# Varying a nanobody against an L7Ae family protein

The target is a protein of the ribosomal L7Ae family from Paenibacillaceae, possibly a single domain of it. Its binding site spans helices, strands and loops, with a hydrophobic patch bordered by polar and charged side chains. The binder is a 117-residue nanobody.

Target sequence: MVTGDEIVLKAIRSSEAKLVILAGDASDNTLKKFRDKCGSYKIPLVIGFDRESLGTSVGKPERVVLAVTDQGFAEMISKKMETMSEVEYIE

Starting nanobody: QVQLQESGGGLVQPGGSLRLSCAASGSISSILFMGWYRQAPGKQREPVAISFIGIFTDYAEPVKGRFTISRDNAQNKVYLQMNSLKPEDTAVYYCWLENDDSTPGSWGQGTQVTVSS

Folding the sequences together gives this model.
């Protein structure tokens, strides 16, 4: 079984991830892991919301990390999230 | 694997309306985003509308106020209501779906929208 973290990390390393969205209440280890990986691979990172909000958006109890693989939608989401005060945009 | 089928395109006069539908087969509980792209002849595909379910919707500037995206999770469908159509909206419209498993998203086959007087 592959965790959501491992799936997103694979997408980062393969450059299929165009934007990563990480729950603001993720563990410190998870925050560091994705800040480091996104920085190394030059993938934009948004930190915000919480595990329950992100989980609800995908029909699950919670979700810690998500990846957007389409460049056009990644840019659209990034532009919208830059206007949201409850999120941190990196890169 | 999710497969997408668009419908609802056609020929309409300027100022008219159309409602596009996209049916997804597969597990909708694993869908992260659904949205619409369009591609006019000789142009690159461009995003039109996105539904980031539970958080927000957004639209490309040329269609703001005229197009509305909506989703029916029970039927695994997404819709694009297009009002006040202009000749510039003439394009093939594609449904797009991003899975929550971070694999590349899926495209539909497209549906032609033609706005002509």
């Amino acid at each position: 079984m592959v965790t959501g973290d491992e799936i997103v990390l694979k997408a980062i390393r393969s450059s299929e991830a165009k934007l990563v969205i990480l729950a603001g209440d993720a563990s410190d280890n998870t925050l560091k892991k994705f800040r480091d990986k996104c920085g190394s691979y030059k993938i934009p990172l948004v930190i915000g919301f919480d595990r329950e909000s992100l989980g609800t958006s995908v029909g699950k109890p919670e979700r810690v990390v998500l990846a957007v693989t389409d460049q056009g939608f990644a840019e659209m989401i990034s532009k919208k999230m830059e206007t949201m005060s409850e999120v941190e945009y990196i890169e | 694997q999710v497969q997408l089928q668009e419908s609802g395109g056609g020929l309409v006069q300027p100022g008219g309306s159309l409602r596009l539908s996209c049916a997804a087969s597969g597990s909708i509980s694993s869908i992260l985003f659904m949205g619409w792209y369009r591609q006019a002849p000789g142009k690159q595909r461009e995003p039109v509308a996105i539904s980031f379910i539970g958080i927000f919707t957004d639209y490309a500037e040329p269609v703001k106020g005229r197009f509305t995206i909506s989703r029916d999770n029970a039927q695994n469908k997404v819709y694009l209501q297009m009002n006040s159509l202009k000749p510039e909206d003439t394009a093939v419209y594609y449904c797009w779906l991003e899975n929550d498993d971070s694999t590349p998203g899926s495209w539909g086959q497209g549906t032609q929208v033609t706005v002509s007087s």

Numbering runs sequentially along each chain, not by an antibody scheme. All structures and outcomes here come from computer prediction, not from an assay. Each variant changes the binder and is compared with the incumbent, the best design so far.

## Tyr59Lys

Tyr59, in CDR2, only grazes target Met76. In the prediction, Tyr59Lys renders the binder less sticky toward the target, and it is dropped. The variant has no reliable docked position, and so faint an original contact does not explain why.

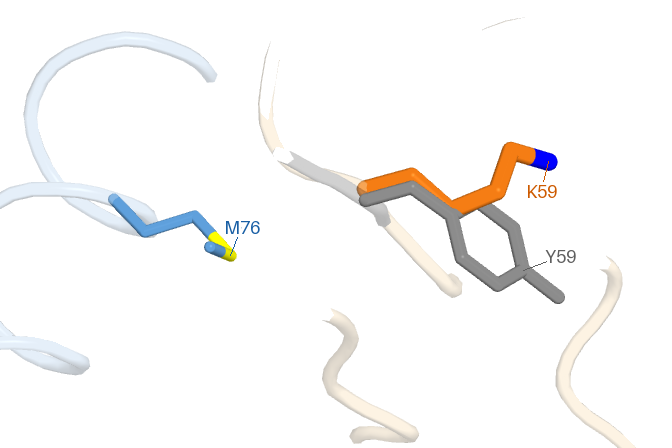
Tyr59Lys beside target Met76, with the old side chain gray, the new one orange and target residues blue. Only one of the repeated predictions is pictured each time, with dashes for its possible hydrogen bonds; the text counts only contacts that most of the models share.

## Ser29Asn, Phe33Trp and Ser102Asp

In CDR1, Ser29 brushes target Val58 and Gly59, while Phe33 rests on target Val68 and Ile77. Ser102, in CDR3, skims target Ile7 and its neighbors. Applied to the incumbent, the trio is predicted to disfavor binding and is discarded. The modelled placement becomes uncertain. Tryptophan may be too bulky here, but its effect is not isolated.

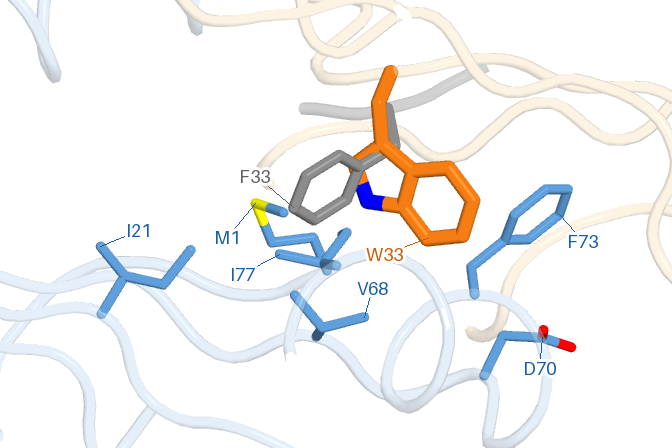
Phe33Trp among target Ile21, Val68, Phe73 and Ile77.

## Phe33His, Phe56Tyr and Pro104Ala

Phe33 contacts target Val68 and Ile77, Phe56 in CDR2 lies against target Ile77, Lys80 and Met81, and Pro104 in CDR3 grazes target Glu16 and Thr69. According to the structural model, these changes leave binding about the same, so the incumbent stays.

His33 keeps target Val68 and hydrogen-bonds to the backbone of target Ala67. Tyr56 settles on target Phe49, Lys80 and Met84, and Ala104 remains peripheral. Retaining aromatic rings at 33 and 56 may preserve enough packing.

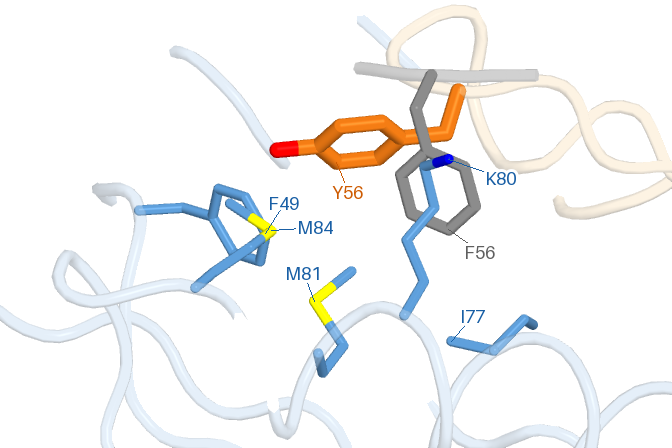
Phe56Tyr with target Phe49, Ile77, Lys80, Met81 and Met84.

## Ile50Thr and Phe56Asn

Ile50, in CDR2, covers target Phe73, Met76 and Ile77, and Phe56 continues across target Ile77, Lys80 and Met81. The pair is predicted to make the binder far less sticky and is rejected. No dependable complex emerges. Smaller, polar side chains probably cover this greasy surface poorly, though either change could dominate.

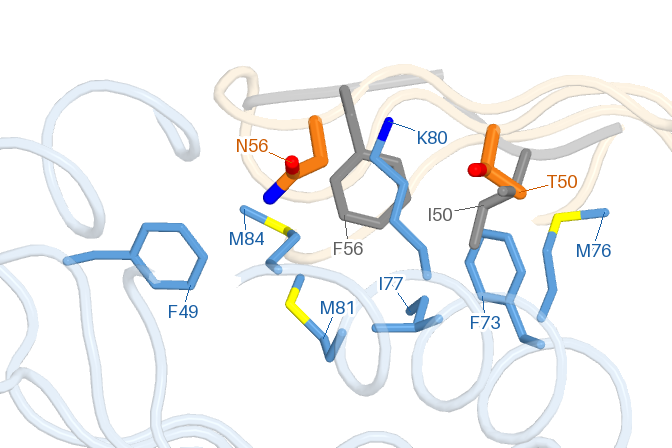
Ile50Thr and Phe56Asn facing target Phe73, Met76, Ile77, Lys80 and Met81.

## Phe56Thr, Tyr59Ile and Pro104Tyr

Phe56 sits on target Ile77, Lys80 and Met81, whereas Tyr59 only brushes target Met76 and Pro104 skims target Glu16 and Thr69. The combination disfavors predicted binding and is not kept. The model cannot place the binder with confidence. Loss of the ring at 56 is a plausible but unproven cause.

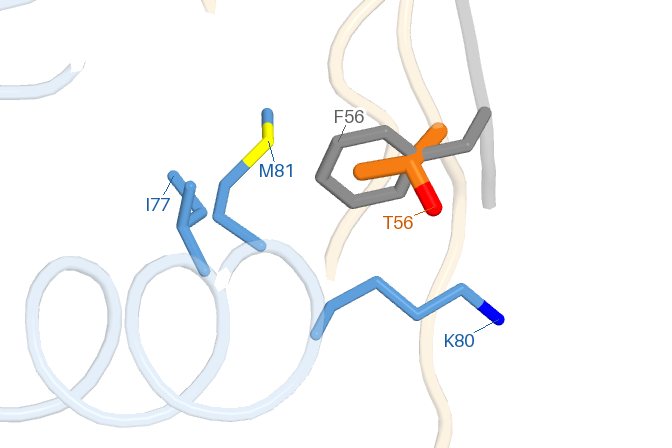
Phe56Thr near target Ile77, Lys80 and Met81.

## Thr57Asp

Thr57, in CDR2, makes only glancing contact with target Lys80. According to the model, Thr57Asp increases binding, and the variant becomes the incumbent.

Asp57 is just as distant and forms no salt bridge. Elsewhere, binder Phe52 gains target Ile77 and binder Phe56 gains target Met84. The benefit may come indirectly, from how the loop sits.

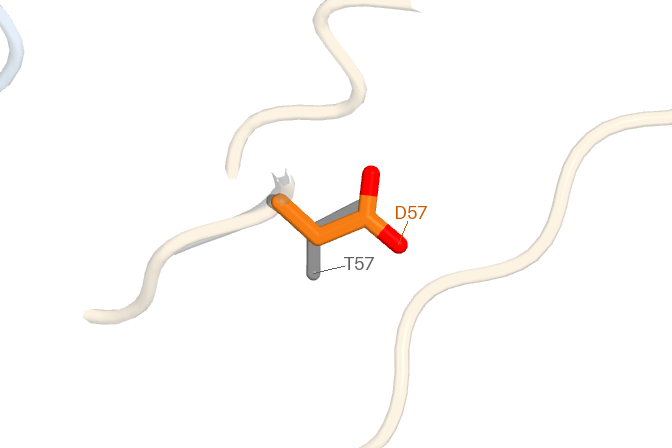
Thr57Asp, with no target residue close enough to be drawn.

## Tyr59Asp and Asp100Tyr

Tyr59 grazes target Met76. Asp100, in CDR3, leans on target Val58 and forms a salt bridge with target Arg63. Together the changes lower the binder's predicted stickiness, and neither is retained.

Asp59 stays marginal. Tyr100 lies against target Lys60 and Arg63 and hydrogen-bonds to the arginine, but cannot pair charges with it. That loss may contribute, as may the disappearance of the contacts that came with Asp57.

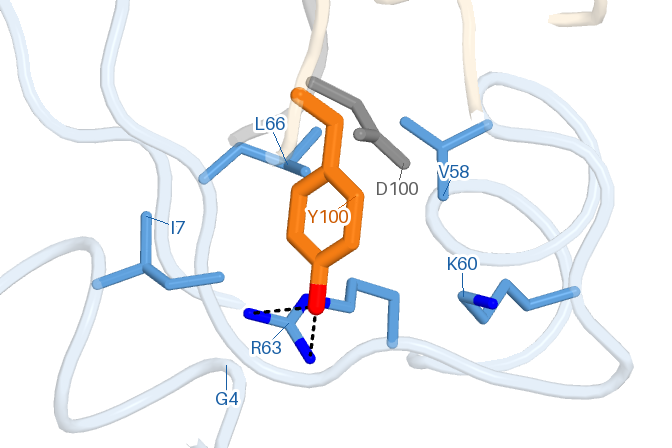
Asp100Tyr near target Val58, Lys60 and Arg63.

## Phe56Arg

Phe56 now contacts target Ile77, Lys80, Met81 and Met84. Applied to the incumbent, Phe56Arg strongly disfavors modelled binding and is discarded.

Arg56 gives up that packing and brings its positive charge close to target Lys80, while binder Phe33 loses target Ile77. Repulsion and lost hydrophobic coverage probably both count. This lone change is the clearest evidence of what position 56 needs.

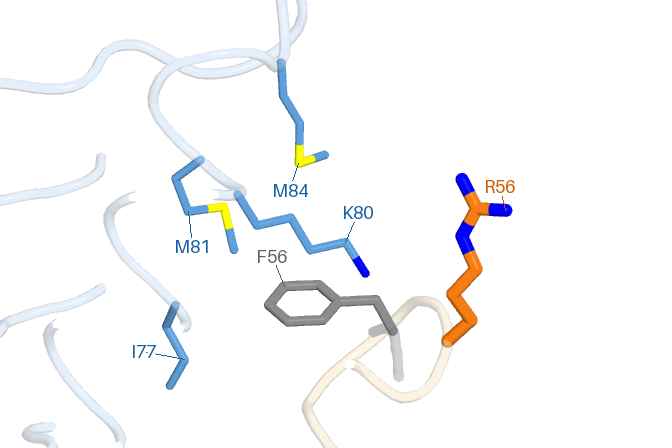
Phe56Arg with target Ile77, Lys80, Met81 and Met84.

## Ser102Gln and Pro104Arg

Ser102 skims several target residues, including Ile7, Ala11 and Thr69, and Pro104 brushes target Glu16 and Thr69. The model finds binding essentially unaffected, so the incumbent stands. Gln102 just reaches target Ile7, and Arg104 just reaches target Thr69. These edge positions probably have room for long polar side chains without profiting from them.

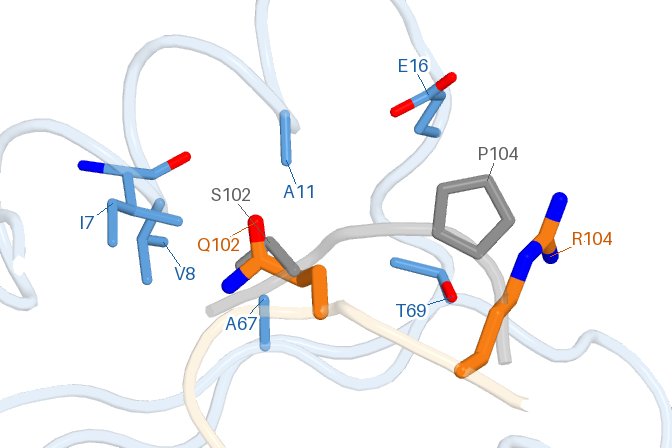
Ser102Gln and Pro104Arg near target Ile7, Ala11, Glu16 and Thr69.

## Tyr59Gln and Thr103Ser

Tyr59 lightly touches target Met76, as Thr103 in CDR3 does target Thr69. In the prediction, the pair makes the binder stickier, and both changes carry forward.

The new residues keep the same faint contacts, and binder Phe56 loses target Met84. The contacts do not explain the gain, and neither change can claim it alone.

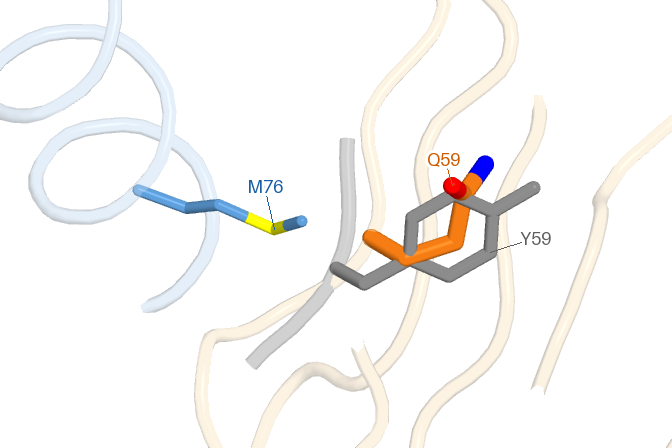
Tyr59Gln beside target Met76.

## Asp57Asn, Asp58Ile and Glu98Gln

Asp57 has no lasting target contact in the incumbent, and Asp58 rests against target Lys80. Glu98, in CDR3, lies on target Thr69 and hydrogen-bonds to its side chain and backbone. The trio is predicted to favor binding and joins the incumbent.

Asn57 stays clear of the target, while Ile58 spreads over target Met76, Ile77 and Lys80. Gln98 keeps the bonds to Thr69 and adds one to the backbone of target Ala67, plausibly because an amide can donate hydrogen bonds where a carboxylate only accepts them. Binder Phe52 shifts from target Ile21 and Ile77 toward Leu54, and binder Ile53 gains a backbone hydrogen bond to target Ser57. This variant cannot apportion the credit.

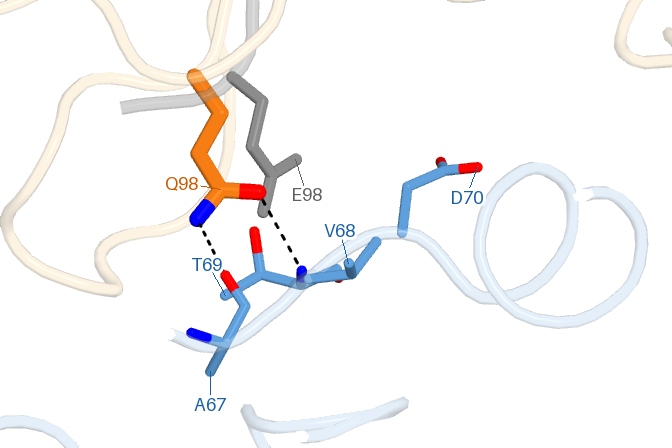
Glu98Gln with target Ala67, Val68, Thr69 and Asp70.

## Gln98Thr

Gln98 hydrogen-bonds to target Thr69 and the backbone of target Ala67. According to the model, Gln98Thr greatly decreases binding, so glutamine stays.

Thr98 holds no stable contact. Binder Ser30 and Tyr37 also lose their hydrogen bonds to the backbone of target Val58 and Gly72, respectively. Threonine is polar but probably too short to span a gap that both glutamate and glutamine cross.

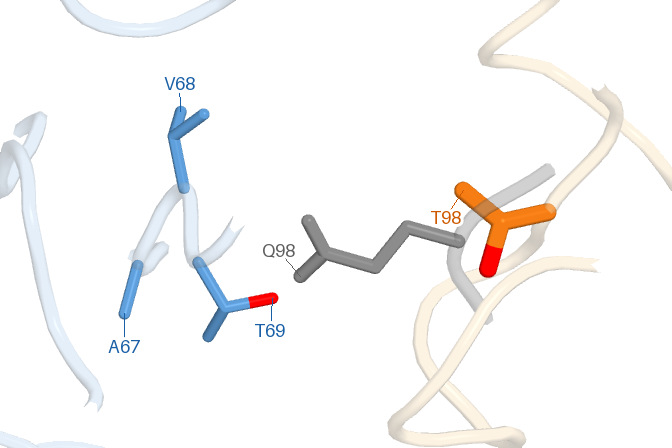
Gln98Thr facing target Ala67, Val68 and Thr69.

## Gly35Met and Ile50Leu

Gly35, in CDR1, is at the margin of contact with target Phe73, while Ile50 presses on target Phe73, Met76 and Ile77. The pair leaves the binder far less sticky in the prediction and is dropped. The binder finds no convincing placement. Methionine may crowd the space by Phe73, or leucine's different branching may fit badly.

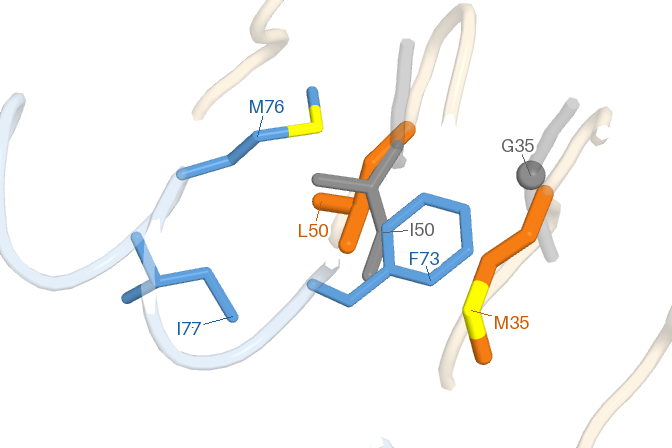
Gly35Met and Ile50Leu near target Phe73, Met76 and Ile77.

## Ser30Tyr and Phe33Val

Ser30, in CDR1, hydrogen-bonds to the backbone of target Val58, and Phe33 rests on target Val68. These changes are predicted to disfavor binding sharply, and the incumbent remains.

Tyr30 trades the hydrogen bond for packing along target Val58, Gly59 and Lys60. Val33 meets target Phe73 instead of Val68, and binder Phe52 leaves target Leu54, Ser57 and Leu66 for Ile21 and Ile77. The new contacts apparently fail to compensate for those lost.

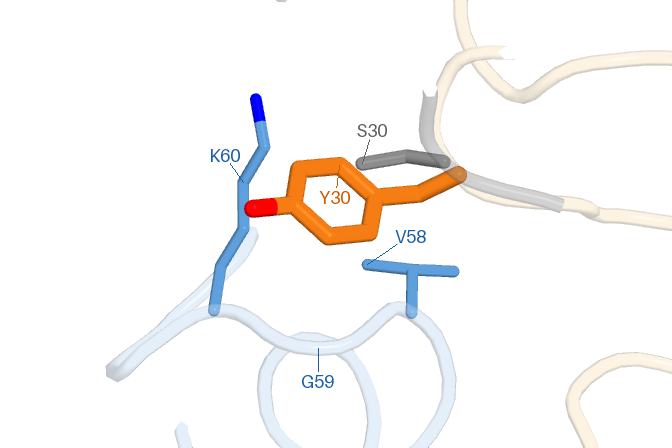
Ser30Tyr along target Val58, Gly59 and Lys60.

## Gly105Leu

Gly105, in CDR3, now only grazes target Thr69. The model has Gly105Leu decreasing binding, and it is rejected. Leu105 adds no real contact, and binder Ser103 loses its backbone hydrogen bond to that threonine. Glycine's flexibility may let the loop adopt the shape this bond requires.

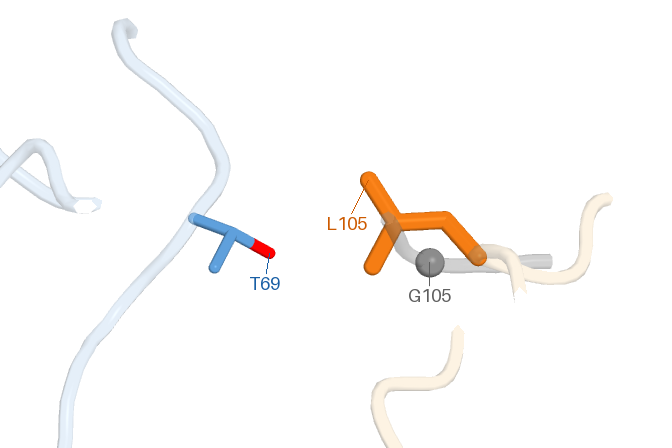
Gly105Leu beside target Thr69.

## Ile58Ala

Ile58 covers target Met76, Ile77 and Lys80. As modelled, Ile58Ala renders the binder less sticky, so isoleucine stays.

Ala58 retains Met76 and Lys80 but misses Ile77. Binder Ile50 also loses target Met76, and binder Ile53 loses its bond to target Ser57. Isoleucine's hydrophobic bulk appears to fill the patch and steady the neighboring contacts.

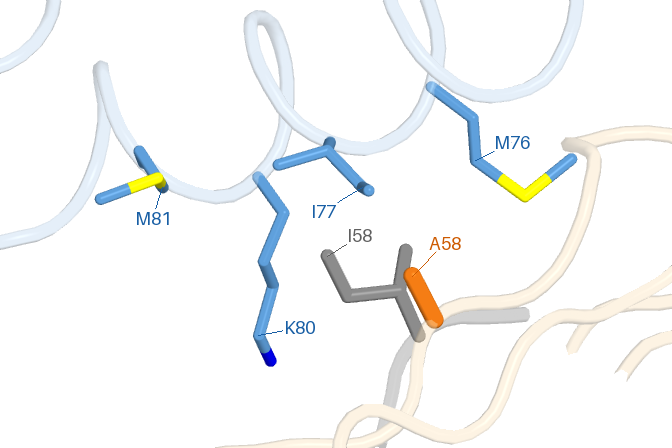
Ile58Ala with target Met76, Ile77, Lys80 and Met81.

## Ile53Val

Ile53, in CDR2, leans on target Ser57 and hydrogen-bonds to it through the binder's backbone. Applied to the incumbent, Ile53Val is roughly neutral for predicted binding and is not adopted. Val53 loses the packing but keeps the bond, suggesting that the backbone matters more here than the extra carbon.

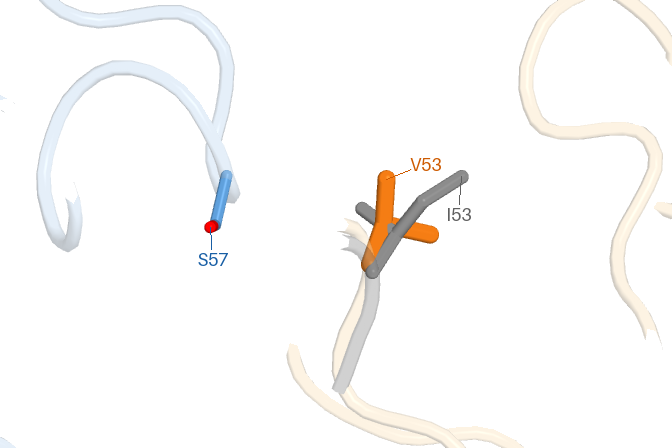
Ile53Val beside target Ser57.

## Ile31Asn, Phe52Tyr and Asp100Asn

Ile31, in CDR1, brushes target Ser57 and Val58. Phe52 sits against target Leu54, Ser57 and Leu66, and Asp100 contacts target Val58 and pairs with target Arg63. According to the model, the trio decreases binding, and it is discarded.

Asn31 remains peripheral. Tyr52 keeps Leu66 and hydrogen-bonds to the backbone of Leu54, but packs less widely. Asn100 loses steady contact, and binder Asp101 takes over the salt bridge. Reduced packing or a rearranged CDR3 could be responsible.

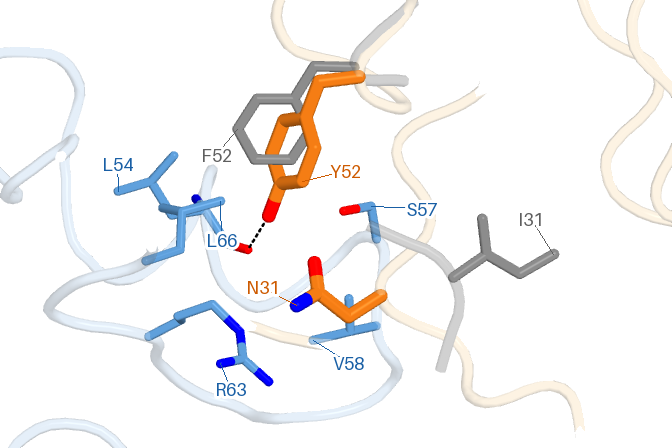
Ile31Asn and Phe52Tyr near target Leu54, Ser57, Val58, Arg63 and Leu66.

## The best design and what the target wants

The best design differs from the start by Thr57Asn, Asp58Ile, Tyr59Gln, Glu98Gln and Thr103Ser. It is predicted to bind far better, with a confidently modelled interface.

Final nanobody: QVQLQESGGGLVQPGGSLRLSCAASGSISSILFMGWYRQAPGKQREPVAISFIGIFNIQAEPVKGRFTISRDNAQNKVYLQMNSLKPEDTAVYYCWLQNDDSSPGSWGQGTQVTVSS

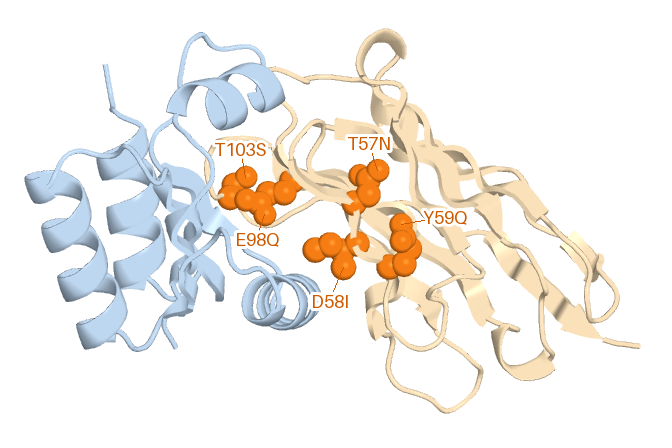
The final complex, with the target pale blue, the binder pale orange and side chains that differ from the start as orange spheres.

The predictions favor broad hydrophobic coverage of target Phe73, Met76, Ile77 and Met81, supplied by binder Ile50, Phe56 and Ile58. Position 56 suits an aromatic ring, and 58 suits more nonpolar bulk than alanine offers. Binder Phe33 and Phe52 extend this coverage to target Val68 and Leu66. Binder Tyr37, Pro47 and Trp96 also surround target Phe73, though they are never varied.

At the polar border, the predictions favor a side chain at binder position 98 long enough to hydrogen-bond to target Thr69, with glutamine also reaching the Ala67 backbone. Binder Ser30 and the Asp100 salt bridge to target Arg63 seem worth keeping, although both are changed only in combinations. Binder positions 53, 102 and 104 tolerate some variation.

The models argue against a positive charge at binder position 56 near target Lys80, short side chains at 58 or 98, and leucine in place of Gly105. More tentatively, they disfavor small polar residues at 50 and 56, and added bulk at 35.